The target is a DNA-binding protein from Dysosmobacter.

Target sequence: MSESRYYRDNLADILEFTEGRHLLSLEDVRRFTGIKKYSTLKNRFPFNGSKISAATLARSLSEVSK

Starting antibody Fv, numbered sequentially along each chain: VH: QVQLQESGPGLVKPSETLSLTCSVSGASISDYKWIWIRQPAGKGLEWIGRFQSSGDIKYNPSLRSRVTMSVDTSKNQFSLKLTSVTAADTAVYYCARLEFTFSTGRFRDYWGQGTLVTVSS VL: DIQMTQSPATLSASVGDRVSITCRASQSIDIFVAWYQQKPGKAPKLLIYKASTLQSGVPSRFSGSGSGSEFTLTISSLQPDDFAIYYCQQRATLPYTFGQGTKVEIK

Structure prediction before any mutation:
């Protein structure tokens, strides 16, 4: 599966979840992924401070799903 | 199994307040997004607003001046109030949960059965 | 608010026909469209989300296509059970607006 296919699917799911927001908080990511611990989220995803872009999150999830 | 059920008065007088409650079983109201949608007889659907566990509430701007949603987590219920009603507010009112959940990989549409509210003298 | 305009308003067809319903958004909504079926006295039922993804349990004769501002729901071989009203909904930006509906009548 190409990275662009997983990426686009993940980005679409994120943007529907956020109701069009392109910037997610830790809480947004916790609810979206189901990962409950904030320390796990910060270790697993490249947050910039307490925020991550939808595009960055989608890319990170695409790499994990491989 | 997730179930939603609307309850409230079926008849409301003009200029008064419409009040409805959605009772949820099979899921915690502290999770997910919970919405109100209405449908006038023989007409299309109108999204009213949604509540989510962060406490964030969003309303349709067309109704924002008249609408309030609230939550009672101890009863696993969320509610709708619409003030200053007119005949145009006569509709079937649905509560629903309509969202994709990444952890399950599934979109889940749960609807109440709908409740007719008539605004009449 | 994003307006969703459906056509046709009413569609009469025979069992076995291929039918299509179009939904047009007043601005680009990417793929963020859902399609619902509603039968008399019942709540709507989700058929398709993300423009083309078929909901679990929905017959494969239903399909969706489109992106940007124009979307199509297609029923490849109309069945008697498909007599209903169909709605599109944009899910790109709140409030999530619906099309006005298309009534499918079986001849």
């Amino acid at each position: 599966m190409s990275e662009s296919r997983y990426y686009r699917d993940n980005l679409a799911d994120i943007l529907e979840f956020t109701e069009g927001r392109h910037l997610l908080s830790l809480e947004d990511v916790r609810r979206f992924t189901g990962i409950k611990k904030y320390s796990t989220l910060k270790n697993r995803f490249p947050f910039n401070g307490s925020k991550i872009s939808a595009a960055t999150l989608a890319r990170s999830l695409s790499e994990v799903s491989k | 199994q997730v179930q939603l059920q609307e309850s409230g008065p079926g008849l409301v007088k003009p200029s008064e307040t419409l009040s409805l409650t959605c009772s949820v079983s099979g899921a915690s109201i502290s999770d997910y997004k919970w919405i109100w949608i209405r449908q006038p007889a023989g007409k299309g659907l109108e999204w009213i607003g949604r509540f989510q566990s962060s406490g964030d509430i969003k309303y349709n701007p067309s109704l924002r001046s008249r609408v309030t949603m609230s939550v009672d987590t101890s009863k696993n219920q969320f509610s709708l109030k619409l003030t200053s009603v007119t005949a145009a507010d006569t509709a079937v009112y649905y509560c629903a949960r309509l969202e994709f959940t990444f952890s399950t990989g599934r979109f889940r549409d749960y609807w109440g059965q709908g409740t007719l509210v008539t605004v009449s003298s | 608010d994003i307006q969703m305009t459906q056509s046709p308003a009413t569609l009469s067809a025979s069992v076995g026909d291929r039918v299509s319903i179009t939904c047009r958004a007043s601005q680009s909504i990417d793929i963020f469209v859902a399609w619902y079926q509603q039968k008399p006295g019942k709540a709507p039922k989700l058929l398709i989300y993300k423009a083309s993804t078929l909901q679990s349990g929905v017959p494969s004769r239903f399909s969706g296509s489109g992106s940007g501002s124009e979307f199509t729901l297609t029923i490849s071989s109309l069945q008697p059970d498909d007599f209903a009203i169909y709605y599109c909904q944009q899910r790109a930006t709140l409030p999530y607006t619906f099309g006005q509906g298309t009534k499918v009548e079986i001849k």

All structures and changes in binding described here are computed predictions, and none has been measured.

Changing heavy phenylalanine 102 to leucine and light isoleucine 31 to tryptophan gives a variant that is predicted to bind worse than the starting design, which remains the parent sequence. Heavy Phe102 rests against target Phe32 and Leu61, while light Ile31 only grazes target Ala12. The variant cannot be placed reliably on the target, so its contacts cannot show which change is responsible.

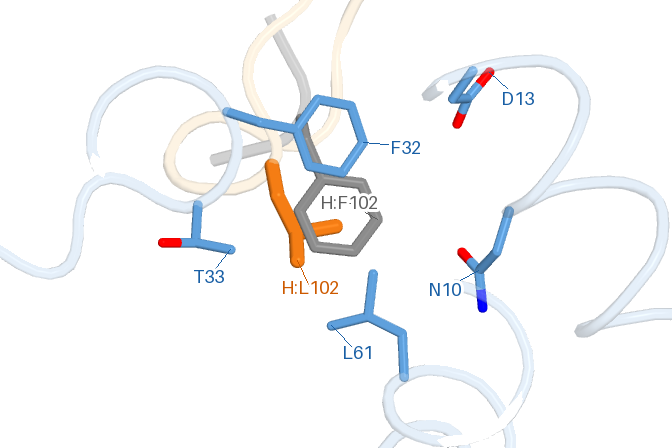
Heavy phenylalanine 102 (gray) to leucine (orange), with target Asn10, Asp13, Phe32, Thr33 and Leu61 (blue). Each close-up shows one of several predicted models, with close polar atoms joined by dashes; the description keeps to bonds found in a majority of the models.

Heavy lysine 33 to tyrosine scores below the parent sequence. The lysine donates a hydrogen bond to the backbone of target Phe17 and forms a salt bridge with target Glu19. Losing the charge pair may be costly in this background, although the position of the tyrosine is uncertain.

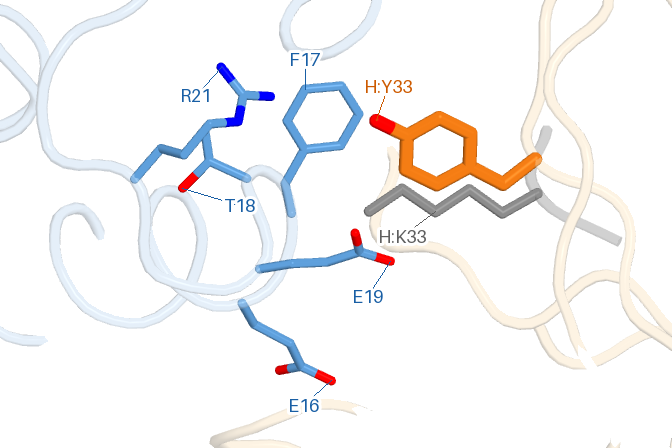
Heavy lysine 33 to tyrosine, with target Glu16, Phe17, Thr18, Glu19 and Arg21.

A variant combining heavy serine 103 to histidine with light alanine 92 to arginine scores about level with the parent sequence and is not kept. Where the serine brushes target Phe32 and Thr33, the histidine lies against target Thr33 and Gly34. Light Arg92, like the alanine, makes only marginal contact with target Glu19 and forms no salt bridge.

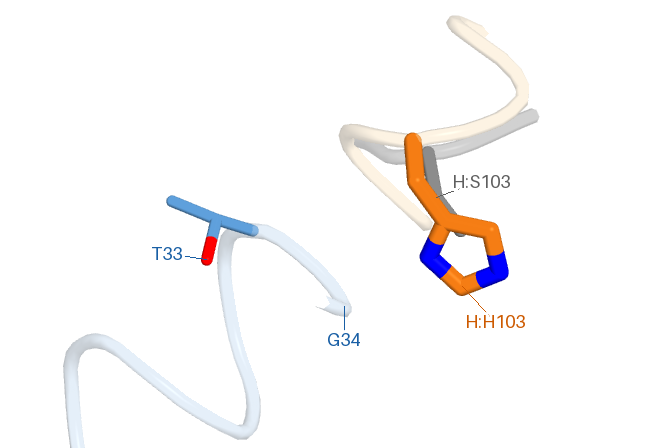
Heavy serine 103 to histidine, with target Thr33 and Gly34.

With heavy lysine 33 to histidine and heavy phenylalanine 102 to methionine, the design is predicted to bind worse. A mostly neutral side chain replaces the lysine paired with target Glu19, and a flexible one replaces the ring against target Phe32 and Leu61. No dependable model of the complex emerges, and either change could account for the decline.

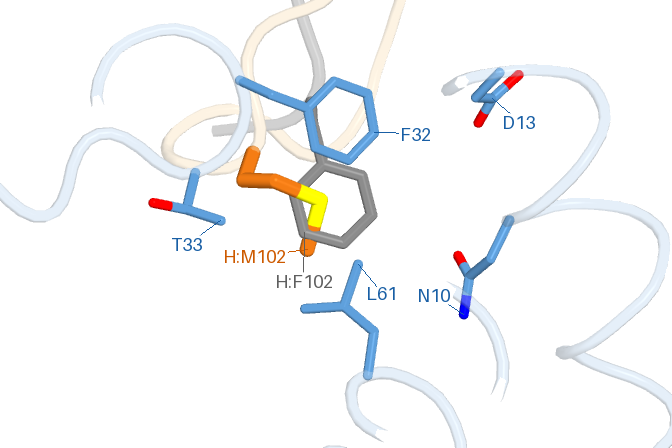
Heavy phenylalanine 102 to methionine, with target Asn10, Asp13, Phe32, Thr33 and Leu61.

Light leucine 94 to lysine leaves predicted binding about the same, so the leucine stays. The lysine preserves the packing against target Glu19 and adds a salt bridge to it. Elsewhere, light Lys50 gains packing with target Asp13, but light Phe32 loses it with target Leu15, which may offset the gains.

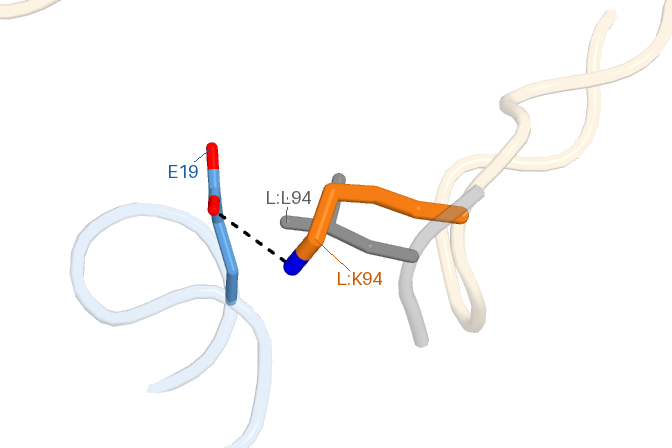
Light leucine 94 to lysine, with target Glu19.

Changing heavy glutamine 52 to tyrosine together with heavy phenylalanine 102 to tyrosine yields a variant that scores far above the parent sequence and replaces it. The glutamine scarcely reaches target Arg31, whereas heavy Tyr52 packs against it, as aromatic rings often do with arginine. Heavy Tyr102 retains the contacts with target Phe32 and Leu61. Heavy Asp31 also gains packing and a salt bridge with target Arg31, though it now lies near the like charge of target Glu27. The new contacts center on target Arg31, but neither change is tested alone.

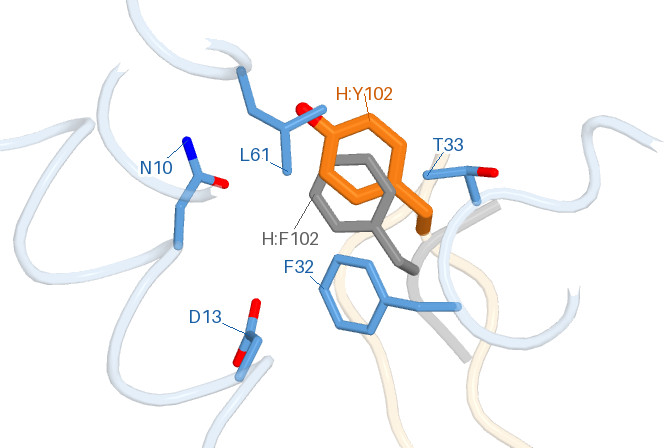
Heavy phenylalanine 102 to tyrosine, with target Asn10, Asp13, Phe32, Thr33 and Leu61.

The variant carrying light tyrosine 96 to tryptophan is predicted to bind far worse than the new parent sequence. The tyrosine sits against target Glu19, while the bulkier tryptophan has no consistent target contact. Heavy Asp31 loses its interactions with target Arg31, and hydrogen bonds appear from heavy Ser30 and Tyr52 to that arginine and from heavy Tyr52 to target Asp28. These rearrangements suggest an effect extending beyond the changed residue.

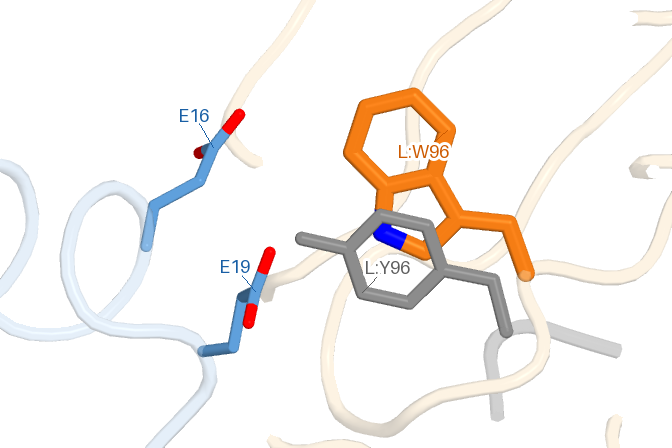
Light tyrosine 96 to tryptophan, with target Glu16 and Glu19.

Heavy lysine 33 to glutamate scores far below the parent sequence. Glutamate cannot donate the hydrogen bond to the backbone of target Phe17, and it would put a negative charge beside target Glu19. Repulsion is a plausible cause, although the variant has no reliably modelled binding mode.

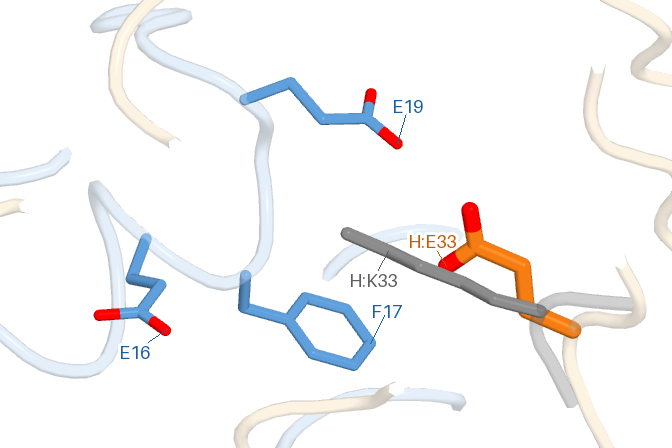
Heavy lysine 33 to glutamate, overlaid on the parent pose, with target Glu16, Phe17 and Glu19.

With heavy leucine 98 to arginine, the design is predicted to bind better and becomes the parent sequence. The leucine, in CDR-H3, makes no lasting contact with the target, but the longer, positive arginine forms a salt bridge with target Glu16. Light Lys50 also gains packing against target Ala12. The improvement probably comes from giving that glutamate another positive partner alongside light Arg91.

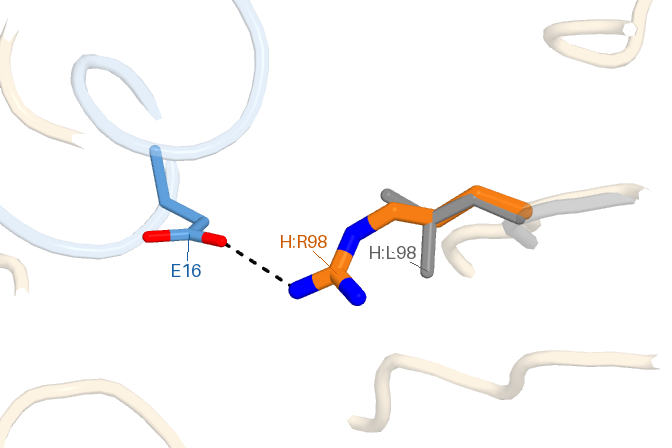
Heavy leucine 98 to arginine, with target Glu16.

Combining heavy lysine 33 to tyrosine with light tyrosine 96 to tryptophan makes little difference to predicted binding, and neither is adopted. Heavy Tyr33 loses the salt bridge to target Glu19 but keeps the hydrogen bond to the backbone of target Phe17 and packs against both residues. Light Trp96 only skims target Glu19. Heavy Ser30 and Tyr32 gain backbone hydrogen bonds with target Arg31 as heavy Ser54 loses its bond there. Heavy Arg50 gains packing with target Glu19, and heavy Asp31 is no longer close to target Glu27. Each change alone scores below an earlier parent sequence, so their effects appear to depend on each other or on the background.

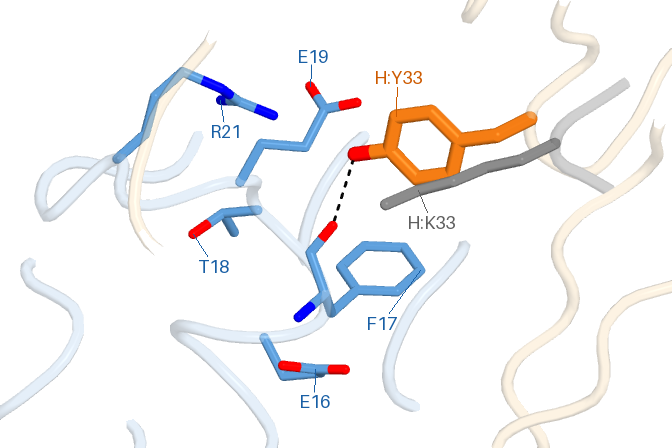
Heavy lysine 33 to tyrosine, with target Glu16, Phe17, Thr18, Glu19 and Arg21.

Light leucine 94 to serine gives a variant predicted to bind far worse. The small serine loses the packing against target Glu19, and the antibody shifts on the target. Since lysine is tolerated here, this CDR-L3 position seems to need a side chain long enough to lie against the glutamate.

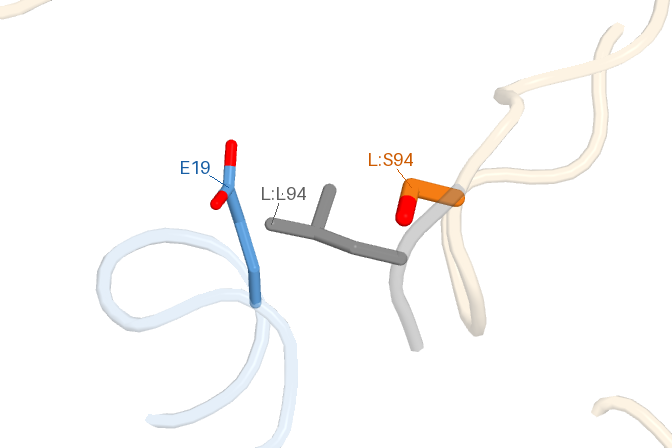
Light leucine 94 to serine, with target Glu19.

Heavy phenylalanine 100 to tyrosine, paired with light alanine 92 to tyrosine, scores on a par with the parent sequence, which is retained. Heavy Tyr100 keeps the ring contacts with target Asp13, Phe17 and Phe32 and adds a hydrogen bond to the aspartate, without evident benefit. Light Tyr92 remains as peripheral to target Glu19 and Gly20 as the alanine.

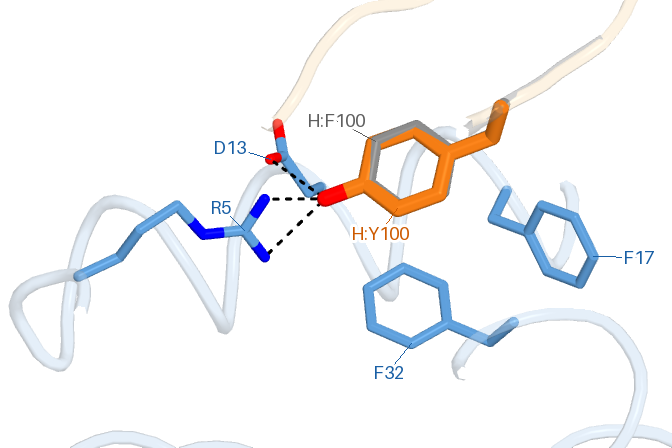
Heavy phenylalanine 100 to tyrosine, with target Arg5, Asp13, Phe17 and Phe32.

When heavy phenylalanine 100 to tyrosine accompanies heavy tyrosine 102 to histidine, predicted binding is essentially unchanged and the parent sequence stands. Heavy Tyr100 again hydrogen-bonds to target Asp13, while heavy His102 preserves the packing against target Phe32, Thr33 and Leu61, suggesting that a smaller ring can serve. Heavy Asp56 also comes near the like charge of target Asp28.

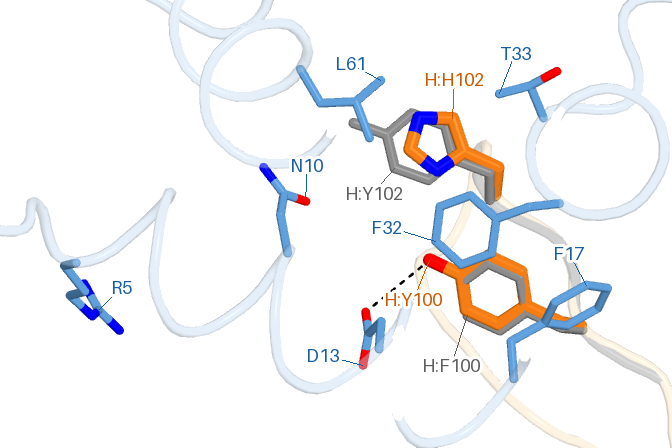
Heavy tyrosine 102 to histidine and phenylalanine 100 to tyrosine, with target residues including Asp13, Phe17, Phe32, Thr33 and Leu61.

Light threonine 93 to lysine scores about the same as the parent sequence and is not carried forward. Both side chains merely graze target Glu19, so the added charge apparently finds no partner.

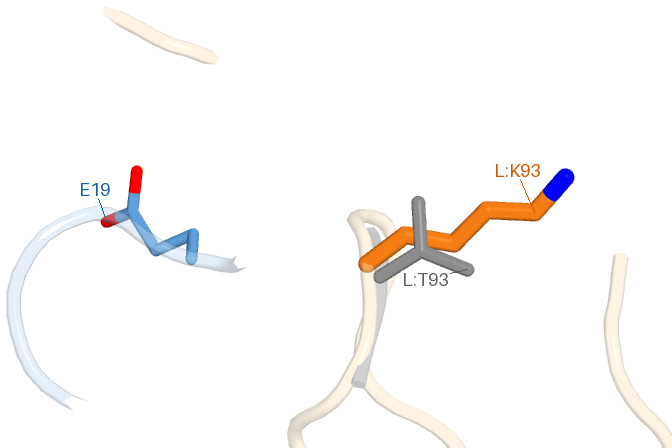
Light threonine 93 to lysine, with target Glu19.

The variant with light arginine 91 to lysine scores far below the parent sequence. Lysine still packs against target Glu16, but the salt bridge disappears despite the conserved charge. The pairing probably depends on the longer reach and broader hydrogen-bonding group of arginine.

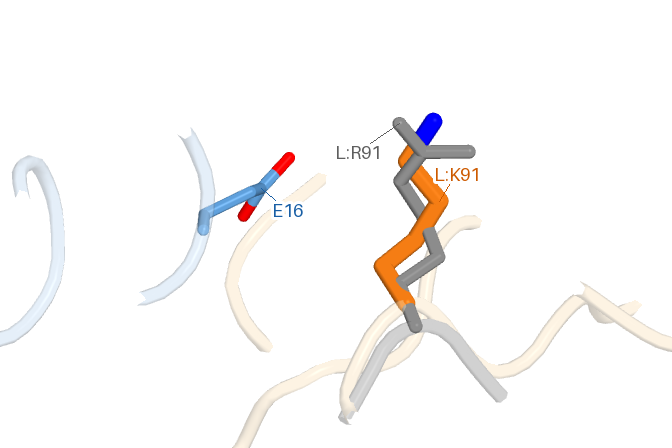
Light arginine 91 to lysine, with target Glu16.

Changing heavy tyrosine 102 to serine and heavy glycine 105 to tyrosine produces a variant predicted to bind far worse. Heavy Ser102 keeps contact with target Thr33 but loses target Phe32 and Leu61. Heavy Tyr105 brushes target Asp13, as the glycine does, and also target Asn10. Lost hydrophobic packing is a likely cause, though replacing a glycine may also strain the loop.

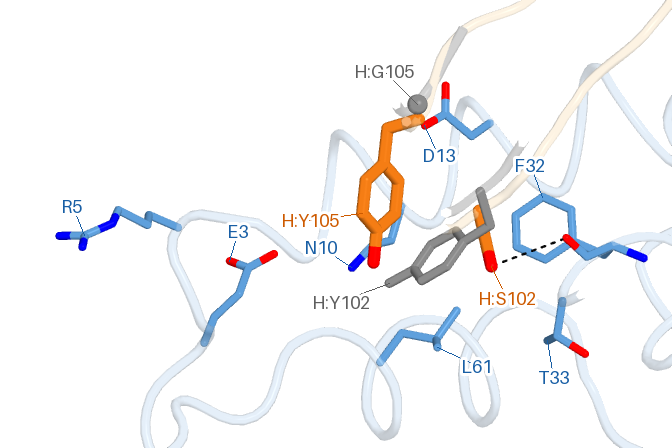
Heavy tyrosine 102 to serine and glycine 105 to tyrosine, with target residues including Asn10, Asp13, Phe32, Thr33 and Leu61.

The best design carries heavy glutamine 52 to tyrosine, heavy leucine 98 to arginine and heavy phenylalanine 102 to tyrosine. It is predicted to bind far better than the starting design, with a confidently modelled interface.

Final sequence: VH: QVQLQESGPGLVKPSETLSLTCSVSGASISDYKWIWIRQPAGKGLEWIGRFYSSGDIKYNPSLRSRVTMSVDTSKNQFSLKLTSVTAADTAVYYCARREFTYSTGRFRDYWGQGTLVTVSS VL: DIQMTQSPATLSASVGDRVSITCRASQSIDIFVAWYQQKPGKAPKLLIYKASTLQSGVPSRFSGSGSGSEFTLTISSLQPDDFAIYYCQQRATLPYTFGQGTKVEIK

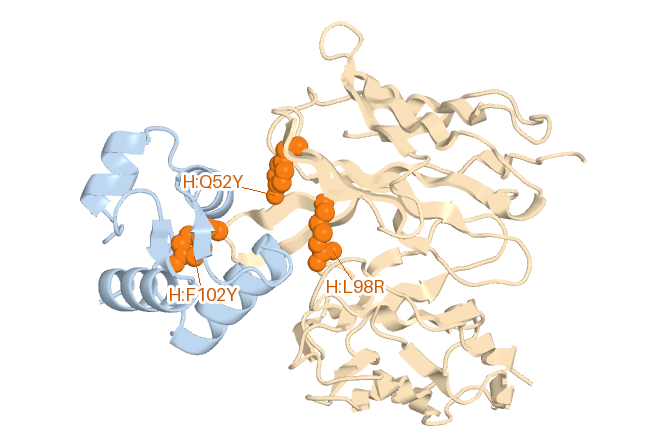
The final complex, with the target pale blue, the antibody pale orange and the changed side chains as orange spheres.

The predictions favor positive side chains that reach the target's acidic residues: light Lys50 for Asp13, light Arg91 and heavy Arg98 for Glu16, and heavy Lys33 and Arg50 for Glu19. They also favor packing around target Glu19 from light Tyr96 and from leucine or lysine at light 94. Aromatic rings at heavy 100 and 102 suit the patch formed by target Phe17, Phe32 and Leu61, while heavy Tyr52, supported by heavy Ser54 and Asp56, engages target Arg31.

They disfavor a negative charge at heavy 33, lysine at light 91, and serine at light 94 and probably at heavy 102. Heavy Tyr33 and light Trp96 are tolerated only in the variant that combines them. Extra charge or bulk at the periphery, at light 92, light 93 or heavy 103, brings no predicted gain.